The starting design was a 126-residue nanobody set against a helical surface of an HPt domain-containing protein from a Chloroflexota bacterium. Every structure and binding outcome described here was computed rather than measured.

Target: MYVFNISIRVLDNYILRVGILQSMDDFDVEEWAEMQTKYVTHIISEIPKIKAALNSKDYEGLRIFGHNIKGSGGMYGFDDVTDVGFKMESLAKAEDFNSLEAVVGELETIINAKNCK

Starting design: QVQLVESGGGLVQAGGSLRLSCAASGNIGDLWVVGWYRQTPGSQRELVATIYGRGRRYAGNTNYVDSVKGRFTISGDNAKNTVYLQMSSLKPEDTAVYYCNLDSPSSSGSDTESYWGQGTQVTVSS

This is the structural model for those sequences.
Amino acid sequence: MYVFNISIRVLDNYILRVGILQSMDDFDVEEWAEMQTKYVTHIISEIPKIKAALNSKDYEGLRIFGHNIKGSGGMYGFDDVTDVGFKMESLAKAEDFNSLEAVVGELETIINAKNCK
Amino acid sequence: QVQLVESGGGLVQAGGSLRLSCAASGNIGDLWVVGWYRQTPGSQRELVATIYGRGRRYAGNTNYVDSVKGRFTISGDNAKNTVYLQMSSLKPEDTAVYYCNLDSPSSSGSDTESYWGQGTQVTVSS
């Protein structure tokens, strides 16, 4: 029986609700942290493209990016990334430049804070 | 090191069904995240569904975008290193090239941090 070692939020919920814990294997914890780090690094590498999309008012590009991180953030334990994704997708559909500028700044702030470990 | 092969695309009438497969070669380990994306010409890849897997017999948490909920089902077969996307009640708006993306501890590599397949075309005629 395997314990799910996914997002911090999802991990907490699964441990509390299913009561299942894989046998002690520190390797699994390190692998999950590595996958989380790779996800954060990927989002960081996308920031220049997101800023370029904002500057060129490429709202469809921002919508798709927001859509994608809304769907993926929580899978890696980052509900705040999911929340920013939801905002970004919605505001891009509305073509709300000023609010998108603020949300891009919010994304950069939260993702950089995760990279400081 | 890891290669992904999508298959199962094709031409189908609206309301029809297709089953896409994403087969991974090599050892992907017990912990993995797979996403199915789709892309139309002139656009970026857009997420469709994700699945998180842990262990050989468990395909765990799934997530779907609103436009496919209730119509598409993502599942995994860890013994075959394969993830499936069962698509039903297909609409012309589902027409796209479908790609799978795999992330796992053994997927370290280039700047992309993950592996992509070559894509499989799905065309839904009205």

Residues are numbered sequentially along each chain, not by an antibody scheme. The nanobody used its framework as well as its CDR loops: Gln44, Arg45, Glu46, Leu47, Asn63 and Val65 lay along the target's Arg63, Ile64, His67, Asn68 and Gly71. CDR1 rested on the target's Glu31, Trp32, Met35 and Tyr76, while CDR2 reached its Asp28, Trp32 and Met75. CDR3 met the target's Glu31, Met35, Lys38 and Tyr76. Each mutant was compared with the parent sequence, meaning the best design up to that point.

## Mutant 1: CDR1 and CDR2

With p.Leu31Ile/p.Tyr58Trp on the binder, predicted affinity decreased relative to the parent sequence. The binder's Leu31 had packed against the target's Glu31, Trp32 and Met35, whereas its Tyr58 had no steady partner. Isoleucine branches closer to the backbone and may have fitted less well, but the mutant found no reliable pose in which to check.

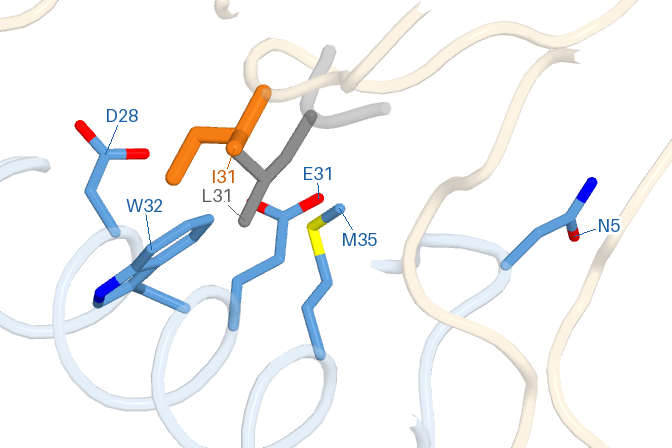
The p.Leu31Ile edit near target Glu31, Trp32 and Met35, with the old side chain gray, the new one orange and target residues blue. Throughout, dashed lines are the polar contacts of just the one model drawn; the text follows the consensus of the predictions, so the two can differ.

## Mutant 2: CDR1 and CDR3

Introducing p.Val33Tyr/p.Asp103Ile/p.Glu113Tyr was predicted to lower binding, and the pose became uncertain. The binder's Val33 and Asp103 had both packed on the target's Met35 and Tyr76. Asp103 had also formed a salt bridge to target Lys38 and a hydrogen bond to Tyr76, neither of which an isoleucine side chain can make. Tyrosine may also have crowded position 33.

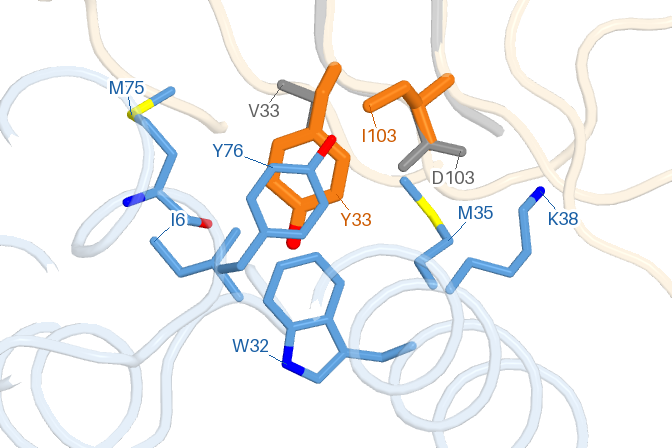
The p.Val33Tyr/p.Asp103Ile edits, laid onto the parent pose, beside target Met35, Lys38 and Tyr76.

## Mutant 3: All three loops

In the p.Leu31Val/p.Arg56Lys/p.Asp103Ser/p.Ser104Arg mutant, the binder's modelled hold was weaker, with no dependable placement. Valine shortened a packing side chain and serine removed the charge that had paired with target Lys38. The binder's Ser104 had bonded to that lysine through the backbone, so arginine there could have brought like charges together.

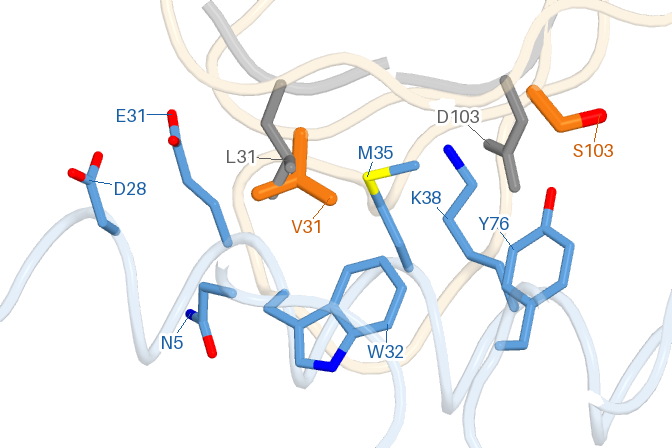
The p.Leu31Val/p.Asp103Ser edits, laid onto the parent pose, near target Trp32, Met35, Lys38 and Tyr76.

## Mutant 4: All three loops

When p.Val33Leu/p.Thr50Val/p.Tyr58Trp/p.Ser108Glu was modelled, the complex was destabilized and its arrangement unresolved. Of these binder residues, only Val33 and Thr50 had made steady contacts, the latter with target Met75. Both replacements were hydrophobic, as suits methionine neighbours, so the old contacts offered no clear explanation.

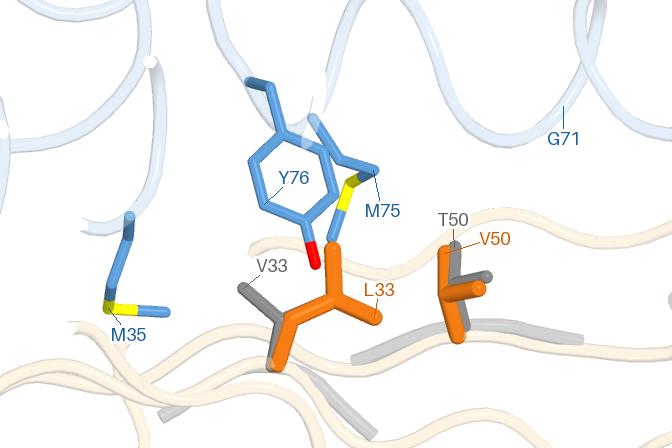
The p.Val33Leu/p.Thr50Val edits, laid onto the parent pose, near target Met35, Met75 and Tyr76.

## Mutant 5: CDR2

The p.Tyr52Phe/p.Arg54Ala/p.Gly55Phe/p.Tyr58Asn mutant was built from the parent sequence and was predicted to be the weaker binder. Binder Tyr52 had leaned on target Trp32, and binder Arg54 had formed a salt bridge with target Asp28. Alanine could not keep that bridge, though with four edits and no trustworthy pose the cause remained open.

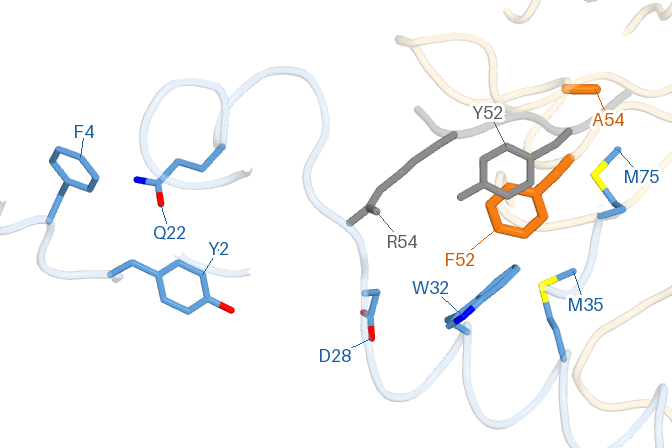
The p.Tyr52Phe/p.Arg54Ala edits near target Asp28, Trp32 and Met75.

## Mutant 6: CDR3

With p.Asp103Asn/p.Ser107Gly on the binder, computed affinity fell and no clear pose emerged. Asparagine kept aspartate's shape but not its charge, and glycine removed a serine that had hydrogen-bonded to target Lys38. Both edits therefore withdrew partners from the same lysine, a plausible reason for the loss.

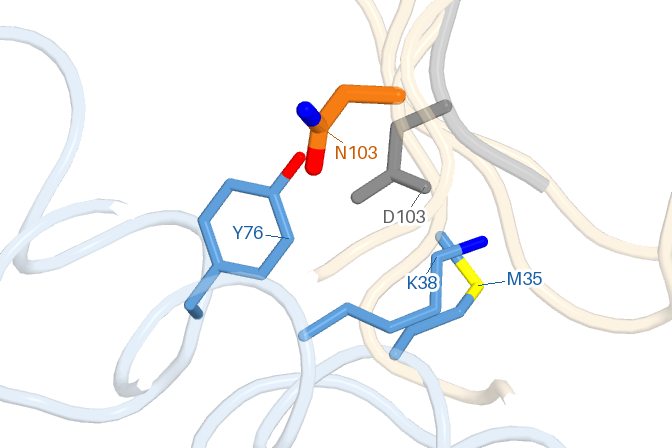
The p.Asp103Asn edit, laid onto the parent pose, beside target Met35, Lys38 and Tyr76.

## Mutant 7: CDR1 and CDR2

Introducing p.Val33Ile/p.Gly55Arg/p.Arg56Ser was predicted to raise binding greatly, and this mutant became the parent sequence. The binder's Ile33 packed on target Met35 and Tyr76 as valine had, while positions 55 and 56 made no steady contact before or after. Isoleucine keeps valine's branching and adds one carbon, perhaps filling the space better, although the edits were not separated. The gain came despite binder Asp30 moving near the like-charged target Glu31.

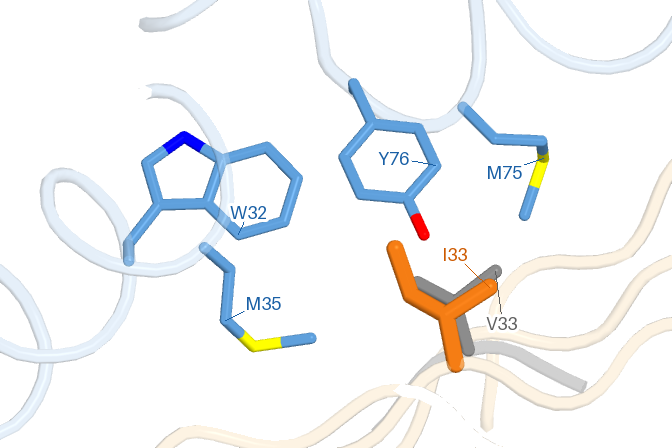
The p.Val33Ile edit among target Trp32, Met35, Met75 and Tyr76.

## Mutant 8: CDR2 and CDR3

In the p.Arg57Tyr/p.Asp103Trp mutant, the binder's predicted hold was far weaker, and it failed to settle on the target. Binder Arg57 had only brushed target Ser23 and Met24. Asp103 had still packed on target Met35 and hydrogen-bonded to Tyr76, and a bulky indole probably could not take its place.

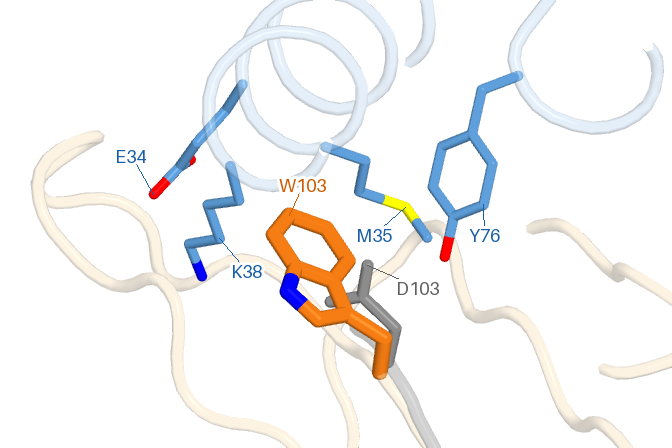
The p.Asp103Trp edit, laid onto the parent pose, beside target Met35, Lys38 and Tyr76.

## Mutant 9: CDR2 and CDR3

When p.Tyr58Trp/p.Asp103Thr was modelled, the complex was strongly destabilized and lacked a well-defined pose. Threonine is small and polar, but its hydroxyl may not have reproduced aspartate's bond to target Tyr76. Binder Tyr58 had merely grazed target Met24, yet every mutant altering it had fared worse, so it could not be dismissed.

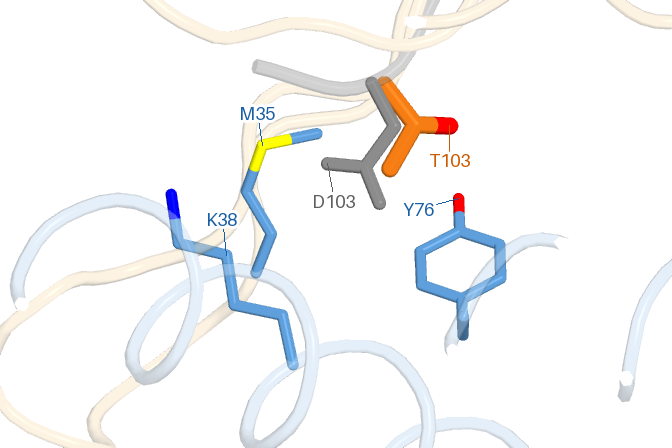
The p.Asp103Thr edit, laid onto the parent pose, beside target Met35, Lys38 and Tyr76.

## Mutant 10: All three loops

The p.Leu31Tyr/p.Ile51Trp/p.Asp103Leu/p.Pro105Arg mutant, built from the parent sequence, was predicted to be much the weaker binder. The binder's Leu31, Asp103 and Pro105 had all packed around target Met35, and its Ile51 had lightly touched Met75. Adding bulk while removing a carboxylate and a loop-stiffening proline may have disrupted that cluster, but no credible pose showed how.

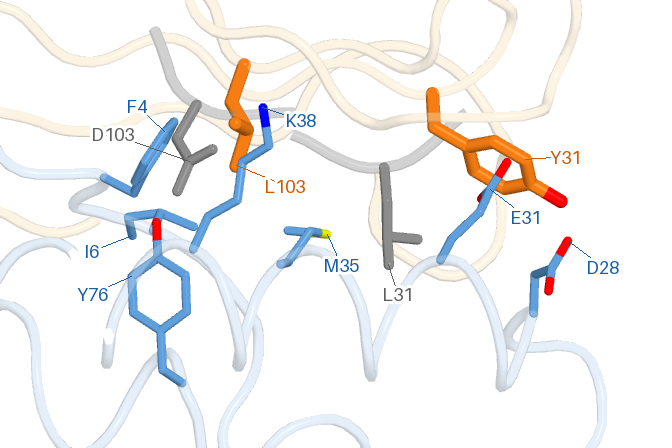
The p.Leu31Tyr/p.Asp103Leu edits near target Glu31, Met35, Lys38 and Tyr76.

## Mutant 11: CDR1 and CDR2

With p.Leu31Tyr/p.Arg57Leu/p.Tyr58Leu on the binder, predicted affinity dropped sharply and the placement was unreliable. Only Leu31 had made substantial contacts. A rigid ring may have fitted poorly against target Trp32 and Met35, although the CDR2 edits could also have changed their loop's shape.

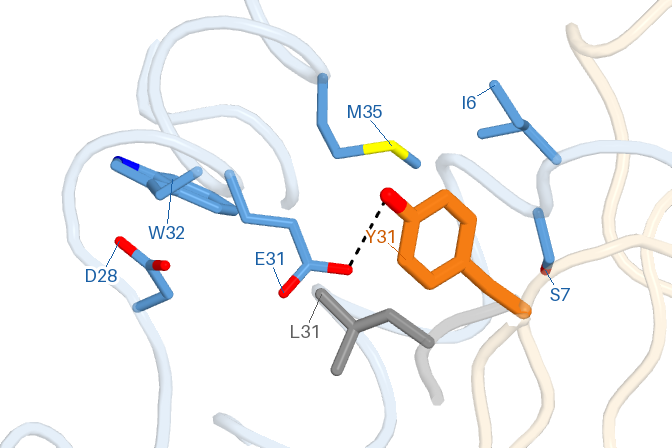
The p.Leu31Tyr edit near target Glu31, Trp32 and Met35.

## Mutant 12: CDR3

Introducing p.Asp103Asn/p.Ser104Gln/p.Pro105Phe was predicted to lower binding greatly, leaving no convincing pose. This binder stretch had contacted the target's Glu31, Met35, Lys38 and Tyr76. Losing both the charge and the proline's constraint may have loosened its fit.

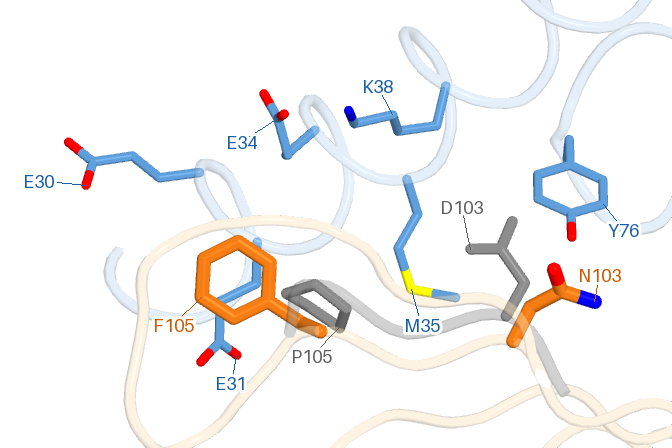
The p.Asp103Asn/p.Pro105Phe edits near target Glu31, Met35, Lys38 and Tyr76.

## Mutant 13: CDR2 and CDR3

In the p.Arg57Ser/p.Gly109Arg mutant, the binder's computed hold was weaker. Position 57 lost its faint contact with target Ser23 and Met24. Binder Gly109 had skimmed target Lys38 and Thr41, whereas Arg109 formed salt bridges with target Asp79 and Asp83. Those bridges belonged to a different pose, however, and apparently did not repay leaving the old one.

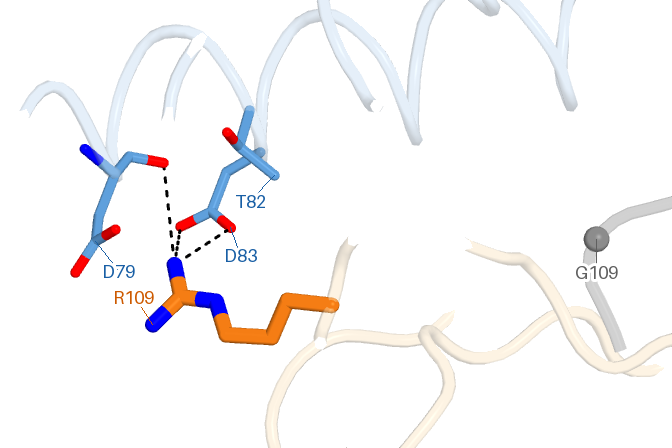
The p.Gly109Arg edit near target Asp79, Thr82 and Asp83, with the old binder laid onto the new pose.

## Mutant 14: CDR2 and CDR3

When p.Tyr52Lys/p.Ser110Thr was modelled, the complex was greatly stabilized, and both edits entered the parent sequence. Binder Lys52 packed on target Trp32 as tyrosine had, and added a hydrogen bond to the backbone of target Met75. Lysine can lay its carbon chain against a ring while its amine reaches a carbonyl. Position 110 had no steady partner either way, making Lys52 the likelier, though unproven, contributor.

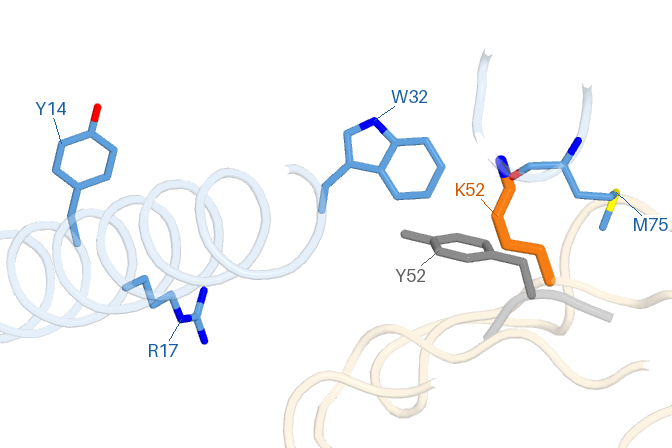
The p.Tyr52Lys edit near target Trp32 and Met75.

## Mutant 15: CDR1 and CDR3

The p.Leu31Arg/p.Ser107Gly/p.Ser108Gly mutant was built from the parent sequence and was predicted to bind far more weakly. Binder Arg31 kept leucine's contact with target Trp32 but exchanged Met35 for a salt bridge to Asp28. The glycines gave up a light touch on target Lys38 and a hydrogen bond to Glu34. The pose shifted, with binder Ile33 gaining target Met75 and binder Asp103 no longer packing on target Tyr76. A more flexible CDR3 may have contributed.

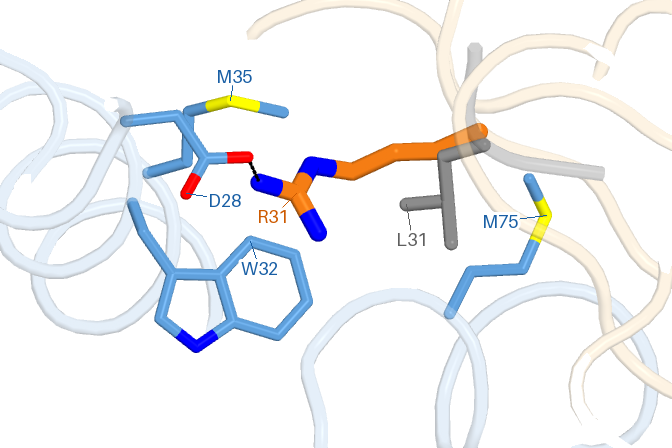
The p.Leu31Arg edit near target Asp28, Trp32 and Met35, with the old binder laid onto the new pose.

## Mutant 16: CDR1 and CDR3

With p.Asp30Glu/p.Ser108Phe/p.Gly109Gln on the binder, predicted affinity decreased steeply. In a different pose, binder Phe108 packed among target Lys38, Tyr39, His42 and Tyr76, replacing serine's hydrogen bond to Glu34. Binder Gln109 only grazed the target, and Glu30 had no steady contact. The ring found suitable neighbours, but possibly at the expense of the wider fit.

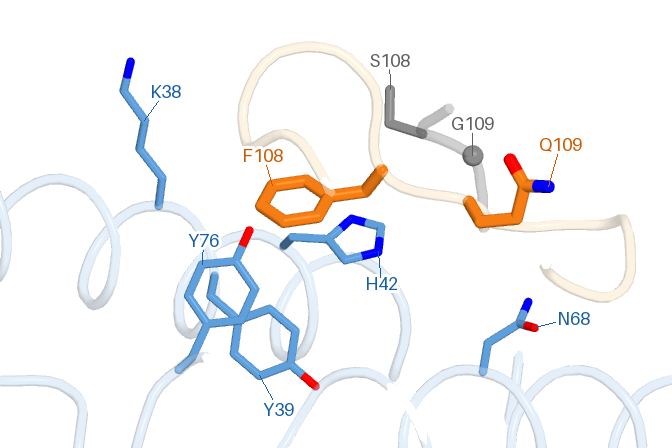
The p.Ser108Phe/p.Gly109Gln edits near target Lys38, Tyr39, His42 and Tyr76, with the old binder laid onto the new pose.

## Mutant 17: CDR1 and CDR3

Introducing p.Leu31Arg/p.Ser104Thr/p.Ser106Tyr/p.Glu113Tyr was predicted to raise binding, and all four edits were kept. This time binder Arg31 retained leucine's packing on target Trp32 and Met35, so arginine alone was unlikely to explain mutant 15. Binder Thr104 turned a faint contact into a backbone hydrogen bond with target Lys38. Two previously unengaged binder positions joined in: Tyr106 packed on and hydrogen-bonded to target Glu31, and Tyr113 packed on His42.

Nearby, binder Asp111 bonded to target His42 and binder Thr112 engaged target Tyr39. The broader CDR3 footprint seemingly outweighed the lost packing of binder Lys52 on Trp32 and Asp103 on Tyr76.

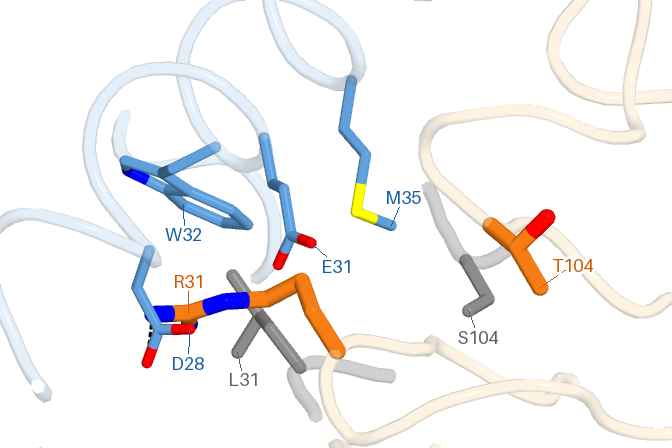
The p.Leu31Arg/p.Ser104Thr edits near target Glu31, Trp32 and Met35.

## What the predictions favored

Mutant 17, carrying the edits of mutants 7 and 14 as well, was the best design. It was predicted to bind far better than the start, through a confidently modelled interface.

Final design: QVQLVESGGGLVQAGGSLRLSCAASGNIGDRWIVGWYRQTPGSQRELVATIKGRRSRYAGNTNYVDSVKGRFTISGDNAKNTVYLQMSSLKPEDTAVYYCNLDTPYSSGTDTYSYWGQGTQVTVSS

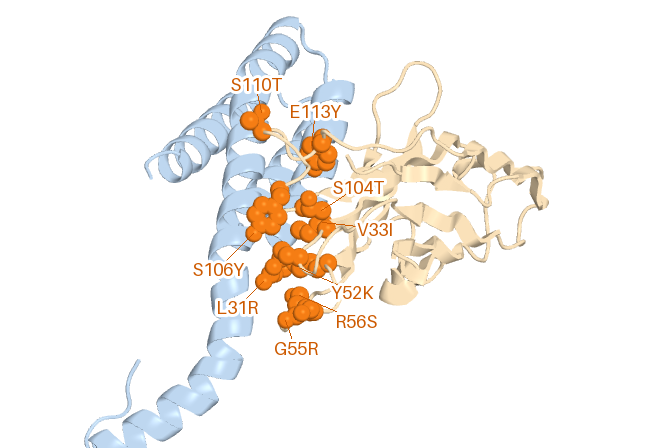
The whole final complex, with the target pale blue, the binder pale orange and side chains that differ from the start as orange spheres.

The predictions favored nonpolar packing on the target's Trp32, Met35, Met75 and Tyr76, ringed by polar contacts. On the binder, that meant isoleucine at 33, leucine or arginine's long chain at 31, Thr50, Pro105, and a lysine at 52 able to reach the target's backbone. Aspartate at 103 suited target Lys38 and Tyr76, while tyrosines at 106 and 113 extended the interface to target Glu31 and His42. The unedited framework held the neighbouring helix through Leu47, backbone hydrogen bonds, and salt bridges from binder Glu46 and Asp66 to target Arg63 and Lys70.

Because edits always came in groups, the cautions remained inferences. The predictions disfavored replacing binder Asp103 or Tyr58, putting aromatic rings at 31 or 33, substituting glycine into CDR3, and gaining attractive local contacts at the price of the established pose.